Reading a nanobody interface edit by edit

An aspartate near the end of a helix stands out on this target, a DUF1871 domain-containing protein from Bacteroidota: the starting nanobody surrounds it with two arginines and a phenylalanine. Every structure here is a computed model, and every gain, loss or tie is an estimate rather than a measurement.

Target sequence: MNEELIEKVKQILTEWNPLGDYASEVEDLNNYETEAIDILFYLNKKSSVERINKVMVEIVSDAFGLLDDFEDTLQYAEKIKKSLNE

Starting nanobody: QVQLVESGGGSVQAGGSLRLSCAASGTTSGIRTVGWFRQAPGKEREGVAALFIRFGSTYYADSVKGRFTVSLDNAKNTVYLQMNSLKPEDTALYYCAARVLVPVSPYGERTTEYWGQGTQVTVSA

This is the structural model for those sequences.
């Protein structure tokens, strides 16, 4: 797994901030490192933005027991897509 | 505390089929994702397939897409990997893993990962 790519996805997830105020209550969140690694596991350079968005939302939702009703997530999936192709 | 037991591995000629089983026991109500992984000698472990239980979504590695199918039998708490059109390159030790949602504080939950012991699949030319 590429460390540079993991760090980019961690930054994107932190920017997205899916936990909001509850992020400070999660021990060892480490900028969503676990979730970034998990997300990247299911993706490659050919993955569409829509697939990336679906994987990203499903993994984060499942990781923290959240509902999957996030808004405006496609912009973060687009950033992940860009990172995969760099 | 979830225990995962893989079965169904074995030897088969190229072009053949096998079905792997991943039976879950223990506190299974929190299982969110079950994934299949494989590791061939001298290679890093790679993801093969995954089933997201709540969403019903499935994901496959490009190398197995169209040949492998993951499915769930809720009554048996068992996830299957149907492997068709097997190739020698599919030879590996296959593992299942589950991500299980558990309470980590009064205010939240987080997934923890559990692994099975692995089952060997050998595909001869």
């Amino acid at each position: 797994m590429n460390e540079e790519l993991i760090e980019k996805v961690k930054q994107i997830l932190t920017e997205w901030n899916p936990l909001g105020d509850y992020a400070s209550e999660v021990e060892d969140l480490n900028n969503y490192e676990t979730e970034a690694i998990d997300i990247l596991f299911y993706l490659n350079k050919k993955s569409s933005v829509e697939r990336i968005n679906k994987v990203m939302v499903e993994i984060v939702s499942d990781a923290f027991g959240l509902l999957d009703d996030f808004e405006d997530t496609l912009q973060y999936a687009e950033k992940i897509k860009k990172s995969l192709n760099e | 505390q979830v225990q995962l037991v893989e079965s169904g591995g074995g030897s088969v000629q190229a072009g053949g089929s096998l079905r792997l089983s991943c039976a879950a026991s223990g506190t299974t109500s929190g299982i969110r994702t079950v994934g299949w992984f494989r590791q061939a000698p001298g290679k890093e472990r790679e993801g093969v397939a995954a089933l997201f239980i709540r969403f019903g979504s499935t994901y496959y590695a490009d190398s197995v897409k169209g040949r492998f199918t993951v499915s769930l039998d809720n009554a048996k708490n068992t996830v299957y990997l149907q492997m068709n059109s097997l190739k020698p390159e599919d030879t590996a030790l296959y593992y299942c893993a589950a991500r299980v949602l558990v309470p980590v504080s009064p205010y939240g939950e987080r997934t923890t990962e559990y692994w099975g012991q692995g089952t060997q699949v050998t595909v001869s030319a």

Residues are numbered sequentially along each chain, not by an antibody scheme. The aspartate is target D62. A script chooses the edits, all in the binder, and each mutant is compared with the template, the best design so far.

What does Y107->F do in CDR3, the third binding loop? The mutant underperforms in silico. Binder Y107 has no stable contact with the target, yet without its hydroxyl the model cannot place the nanobody reliably. The contacts do not explain this, and the template stays.

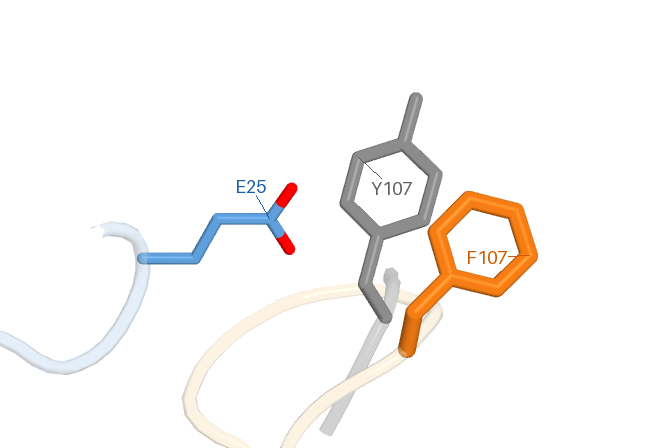
Y107->F near target E25, with the old side chain gray, the new one orange and target residues blue. Dashes in these pictures mark polar contacts in a single prediction; a bond that most other predictions lack is treated as absent in the text.

How does T111->M, later in CDR3, fare? Predicted affinity falls, and the edit is dropped. Binder T111 rests against target A63, and their backbones share a hydrogen bond. Methionine could make the same backbone bond, but no dependable complex emerges, so this close approach may favor threonine's compact, neutral side chain.

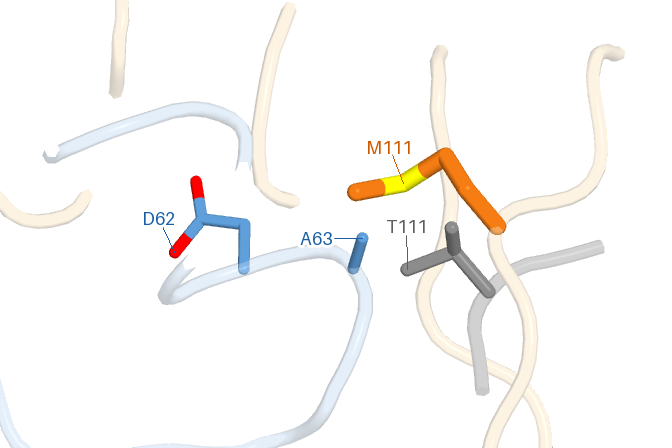
T111->M beside target D62 and A63.

What if Y59->K in CDR2 comes with R110->L and T111->D in CDR3? The mutant is less likely to bind, by the model, and is set aside. In the template, Y59 lies against target R51 and V55 and hydrogen-bonds to E58, while R110 forms a salt bridge with target E35. The edits remove that ring and that charge and put an acid where T111 meets A63. The binding mode becomes uncertain, and no single edit can be blamed.

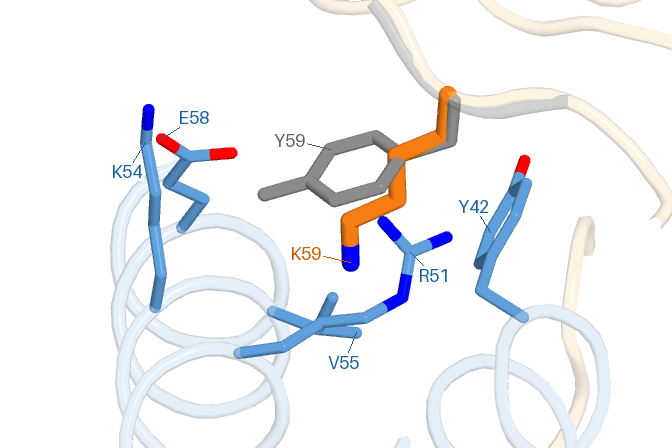
Y59->K among target Y42, R51, K54, V55 and E58.

What comes of G108->T in CDR3? Predicted affinity rises sharply, and this mutant becomes the template. Glycine makes no lasting contact, whereas threonine hydrogen-bonds to target E25, and binder S105 gains a hydrogen bond to the same glutamate. Hydroxyls are good donors for a carboxylate. Replacing flexible glycine may also steady the loop, which would help explain why a neighbor joins in.

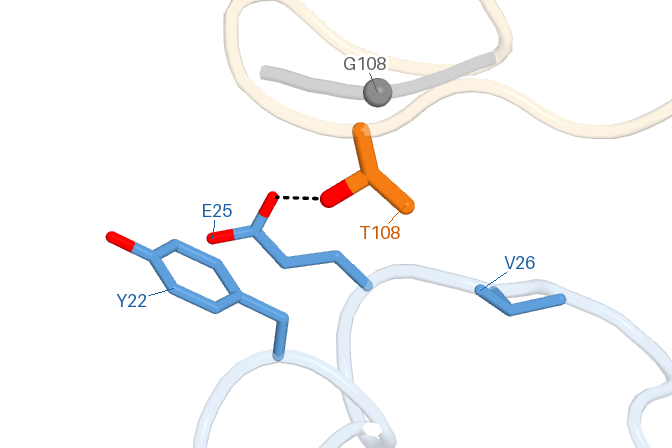
G108->T with target Y22, E25 and V26.

How do F55->P and S57->L in CDR2 combine with Y107->H in CDR3? They are expected to reduce affinity greatly, and none is kept. Binder F55 covers target E58, D62 and D68, S57 hydrogen-bonds to E58, and Y107 now leans on target Y22. Proline removes a broad ring and constrains the backbone, and leucine has no hydroxyl to offer. Either could matter, as could the histidine, but the model finds no trustworthy arrangement to inspect.

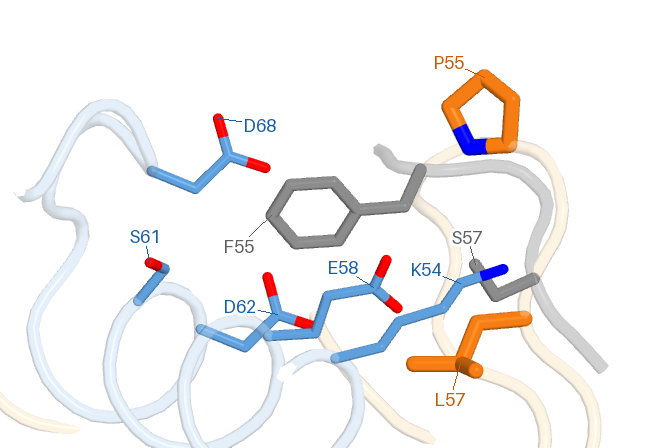
F55->P and S57->L near target E58, D62 and D68.

What happens with R99->K, E109->K and T111->Y, all in CDR3? This mutant underperforms badly in silico, leaving the template unchanged. Beforehand, R99 forms a salt bridge with target D38, E109 only grazes target A63 and F64, and T111 sits against A63. Afterward the complex is too uncertain to read. A bulky ring at 111 is a plausible cause, given the methionine result, though the edits are not separated here.

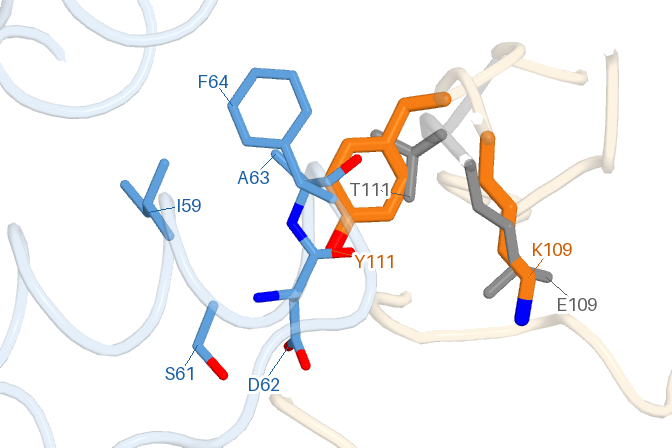
T111->Y and E109->K near target D62, A63 and F64.

And T33->R in CDR1, together with Y107->N and E109->K in CDR3? The mutant is more likely to bind, by the model, and all three edits enter the template. Where T33 merely brushes target D62, the longer arginine forms a salt bridge with target D38 and lies against Y42. N107 keeps the contact with target Y22 and adds a hydrogen bond to E25. K109 stays as peripheral as the glutamate, though its charge may suit this acidic surface. A hydrogen bond from the binder's own D62 to target N44 is lost. The gain belongs to the three edits together.

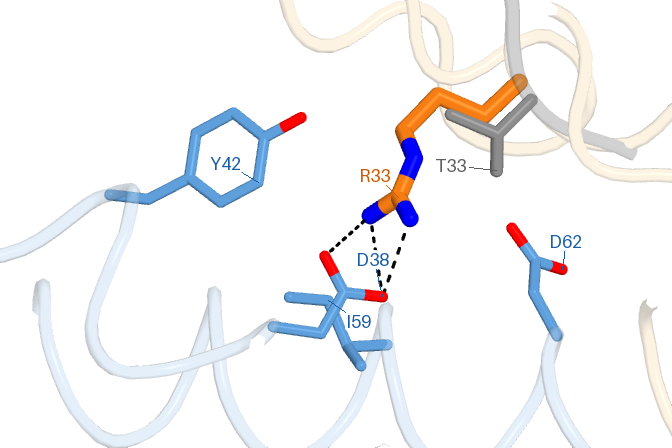
T33->R with target D38, Y42, I59 and D62.

What follows from S57->H in CDR2 with S105->R and R110->I in CDR3? Predicted affinity falls steeply, and the edits are discarded. Each replaces a polar link to a target glutamate: S57 to E58, S105 to E25 and R110 to E35. Isoleucine cannot form a salt bridge, and the larger residues may not fit where the serines do. With no credible placement of the mutant, their shares of the loss are unknown.

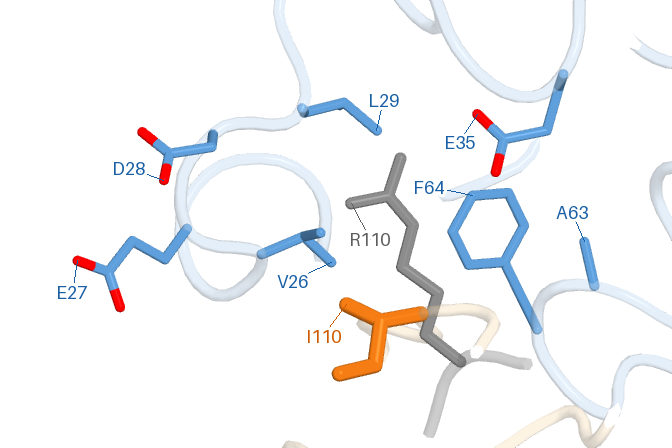
R110->I near target V26, E27, E35 and F64.

What about P103->R in CDR3? Predicted affinity is about the same, so the template keeps its proline. Neither residue holds a contact with the target. Positive charge apparently adds little without a partner in reach, even against an acidic protein.

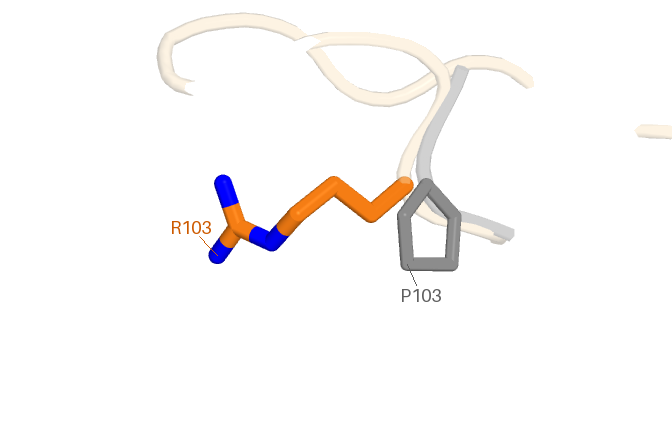
P103->R, with no target residue close enough to draw.

Where does S105->D, in the same loop, lead? It is expected to reduce affinity substantially and is not adopted. Serine hydrogen-bonds to target E25, while aspartate keeps no regular contact. A charged carboxylate cannot donate that bond and probably repels the glutamate too.

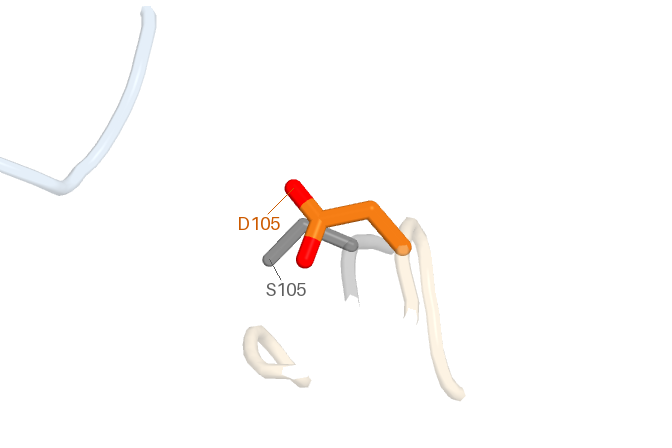
S105->D, with no target residue near enough to be shown.

What is the effect of A50->V in CDR2? The mutant ties with the template in silico, and alanine stays. A50 sits against the ring of target Y42, whereas valine, although larger, makes only glancing contact. The extra hydrophobic bulk does not seem to produce a closer fit.

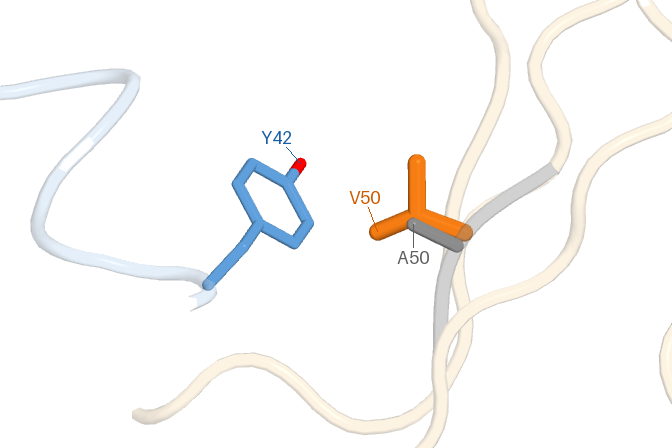
A50->V beside target Y42.

How does R110->P in CDR3 turn out? By the model, this mutant is far less likely to bind, and it is dropped. Binder R110 does two jobs, lying against target V26 and F64 while its charged tip pairs with E35. Proline has neither the reach nor the charge and may distort the loop, and the model no longer settles on a complex. The loss is consistent with both earlier mutants that replace this arginine.

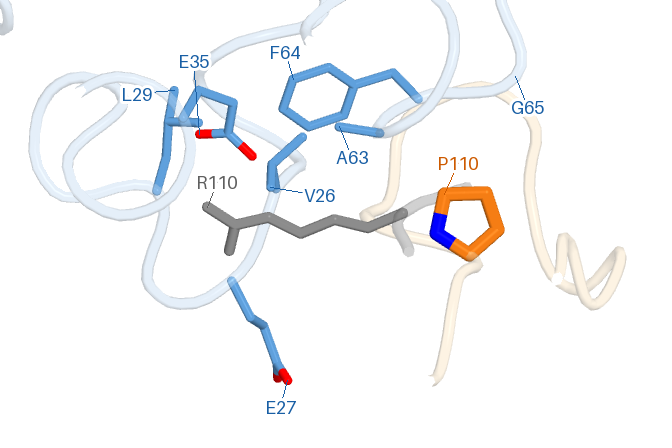
R110->P near target V26, E35 and F64.

What does R99->K in CDR3 do by itself? It outperforms the template in silico and takes its place. The contacts alone do not explain this, since R99 forms a salt bridge with target D38 and lysine only skims it. Perhaps, with binder R33 now also paired to D38, lysine eases crowding while keeping a positive charge nearby. The earlier mutant carrying this edit lacks R33 and includes T111->Y, so an edit's setting may matter.

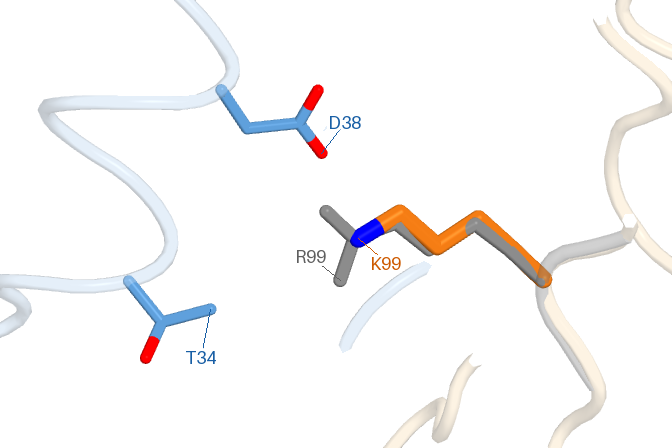
R99->K with target T34 and D38.

What if CDR1 takes R33->W? Predicted affinity drops a long way, and arginine is retained. Tryptophan lies against target Y42 and hydrogen-bonds to it, but gives up the salt bridge with D38. Binder K99 takes over that bridge, while framework residue F37 loses its contact with target F41. The bulky ring may shift the binder, and the new contacts do not appear to compensate.

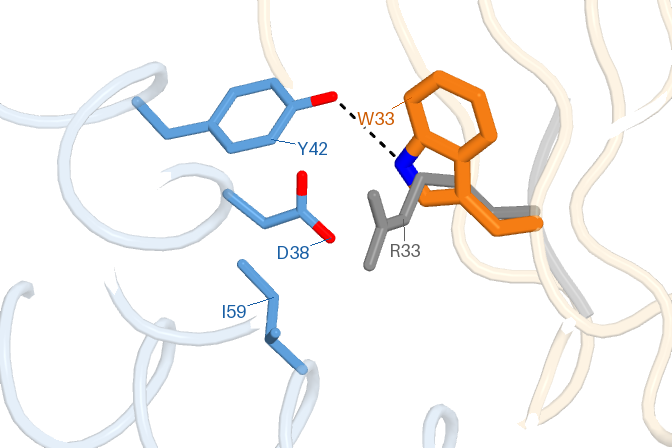
R33->W with target D38, Y42 and I59.

How does G30->S, also in CDR1, compare? Expected affinity is essentially unchanged, and the template stands. Neither glycine nor serine engages the target consistently, so the added hydroxyl seems to have nothing to bond with there.

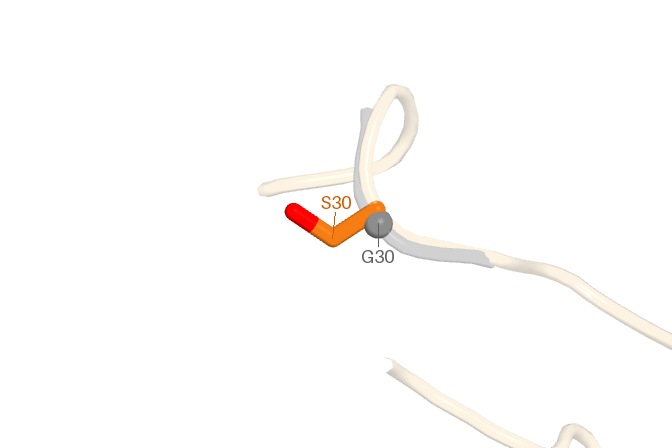
G30->S, with no target residue within drawing distance.

What results from K99->G in CDR3? The mutant underperforms by a wide margin in silico and is not kept. The light contact with target D38 disappears, although binder T111 gains a hydrogen bond to the backbone of target D62. So faint a contact hardly accounts for the loss. Lysine may contribute through longer-range attraction, or glycine may loosen the base of the loop.

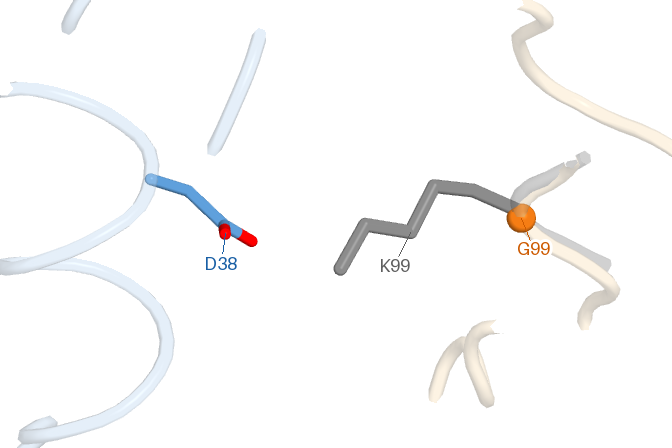
K99->G near target D38.

The best design overall carries T33->R, R99->K, Y107->N, G108->T and E109->K. It far outperforms the starting nanobody in silico, and its interface is modelled with confidence. In that model S105 and N107 bond to target E25, while the direct bond from T108 no longer shows.

Final nanobody: QVQLVESGGGSVQAGGSLRLSCAASGTTSGIRRVGWFRQAPGKEREGVAALFIRFGSTYYADSVKGRFTVSLDNAKNTVYLQMNSLKPEDTALYYCAAKVLVPVSPNTKRTTEYWGQGTQVTVSA

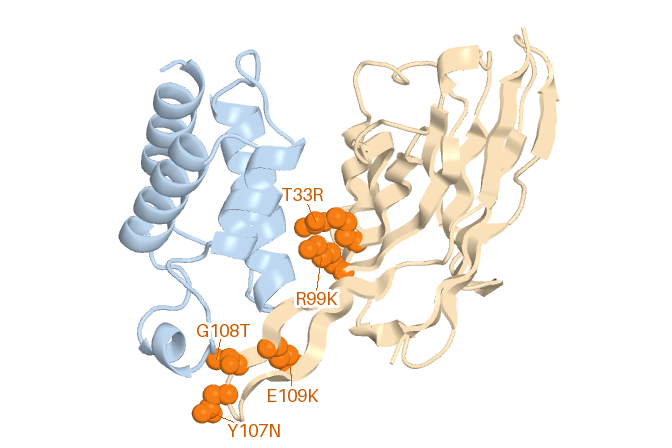
The final complex, with the target pale blue, the binder pale orange and side chains that differ from the start as orange spheres.

For this target, the predictions favor giving each acidic residue a well-placed partner. Binder arginines at 33, 54 and 110 pair with target D38, D62 and E35, and lysine is preferred at 99 when R33 is present. Small neutral hydrogen-bond donors suit the other glutamates: S105 and N107 at target E25, supported by threonine at 108, and S57 at target E58.

The modelled packing comes from binder F37 on target F41, F52 and Y59 around Y42, F55 over E58 and D62, L101 on F64, and T111 on A63, though of these only 111 is tested alone. The predictions argue against an acid at 105, glycine at 99, tryptophan at 33, losing the arginine at 110, and a larger side chain at 111. The edits at 30, 50 and 103 bring no expected benefit.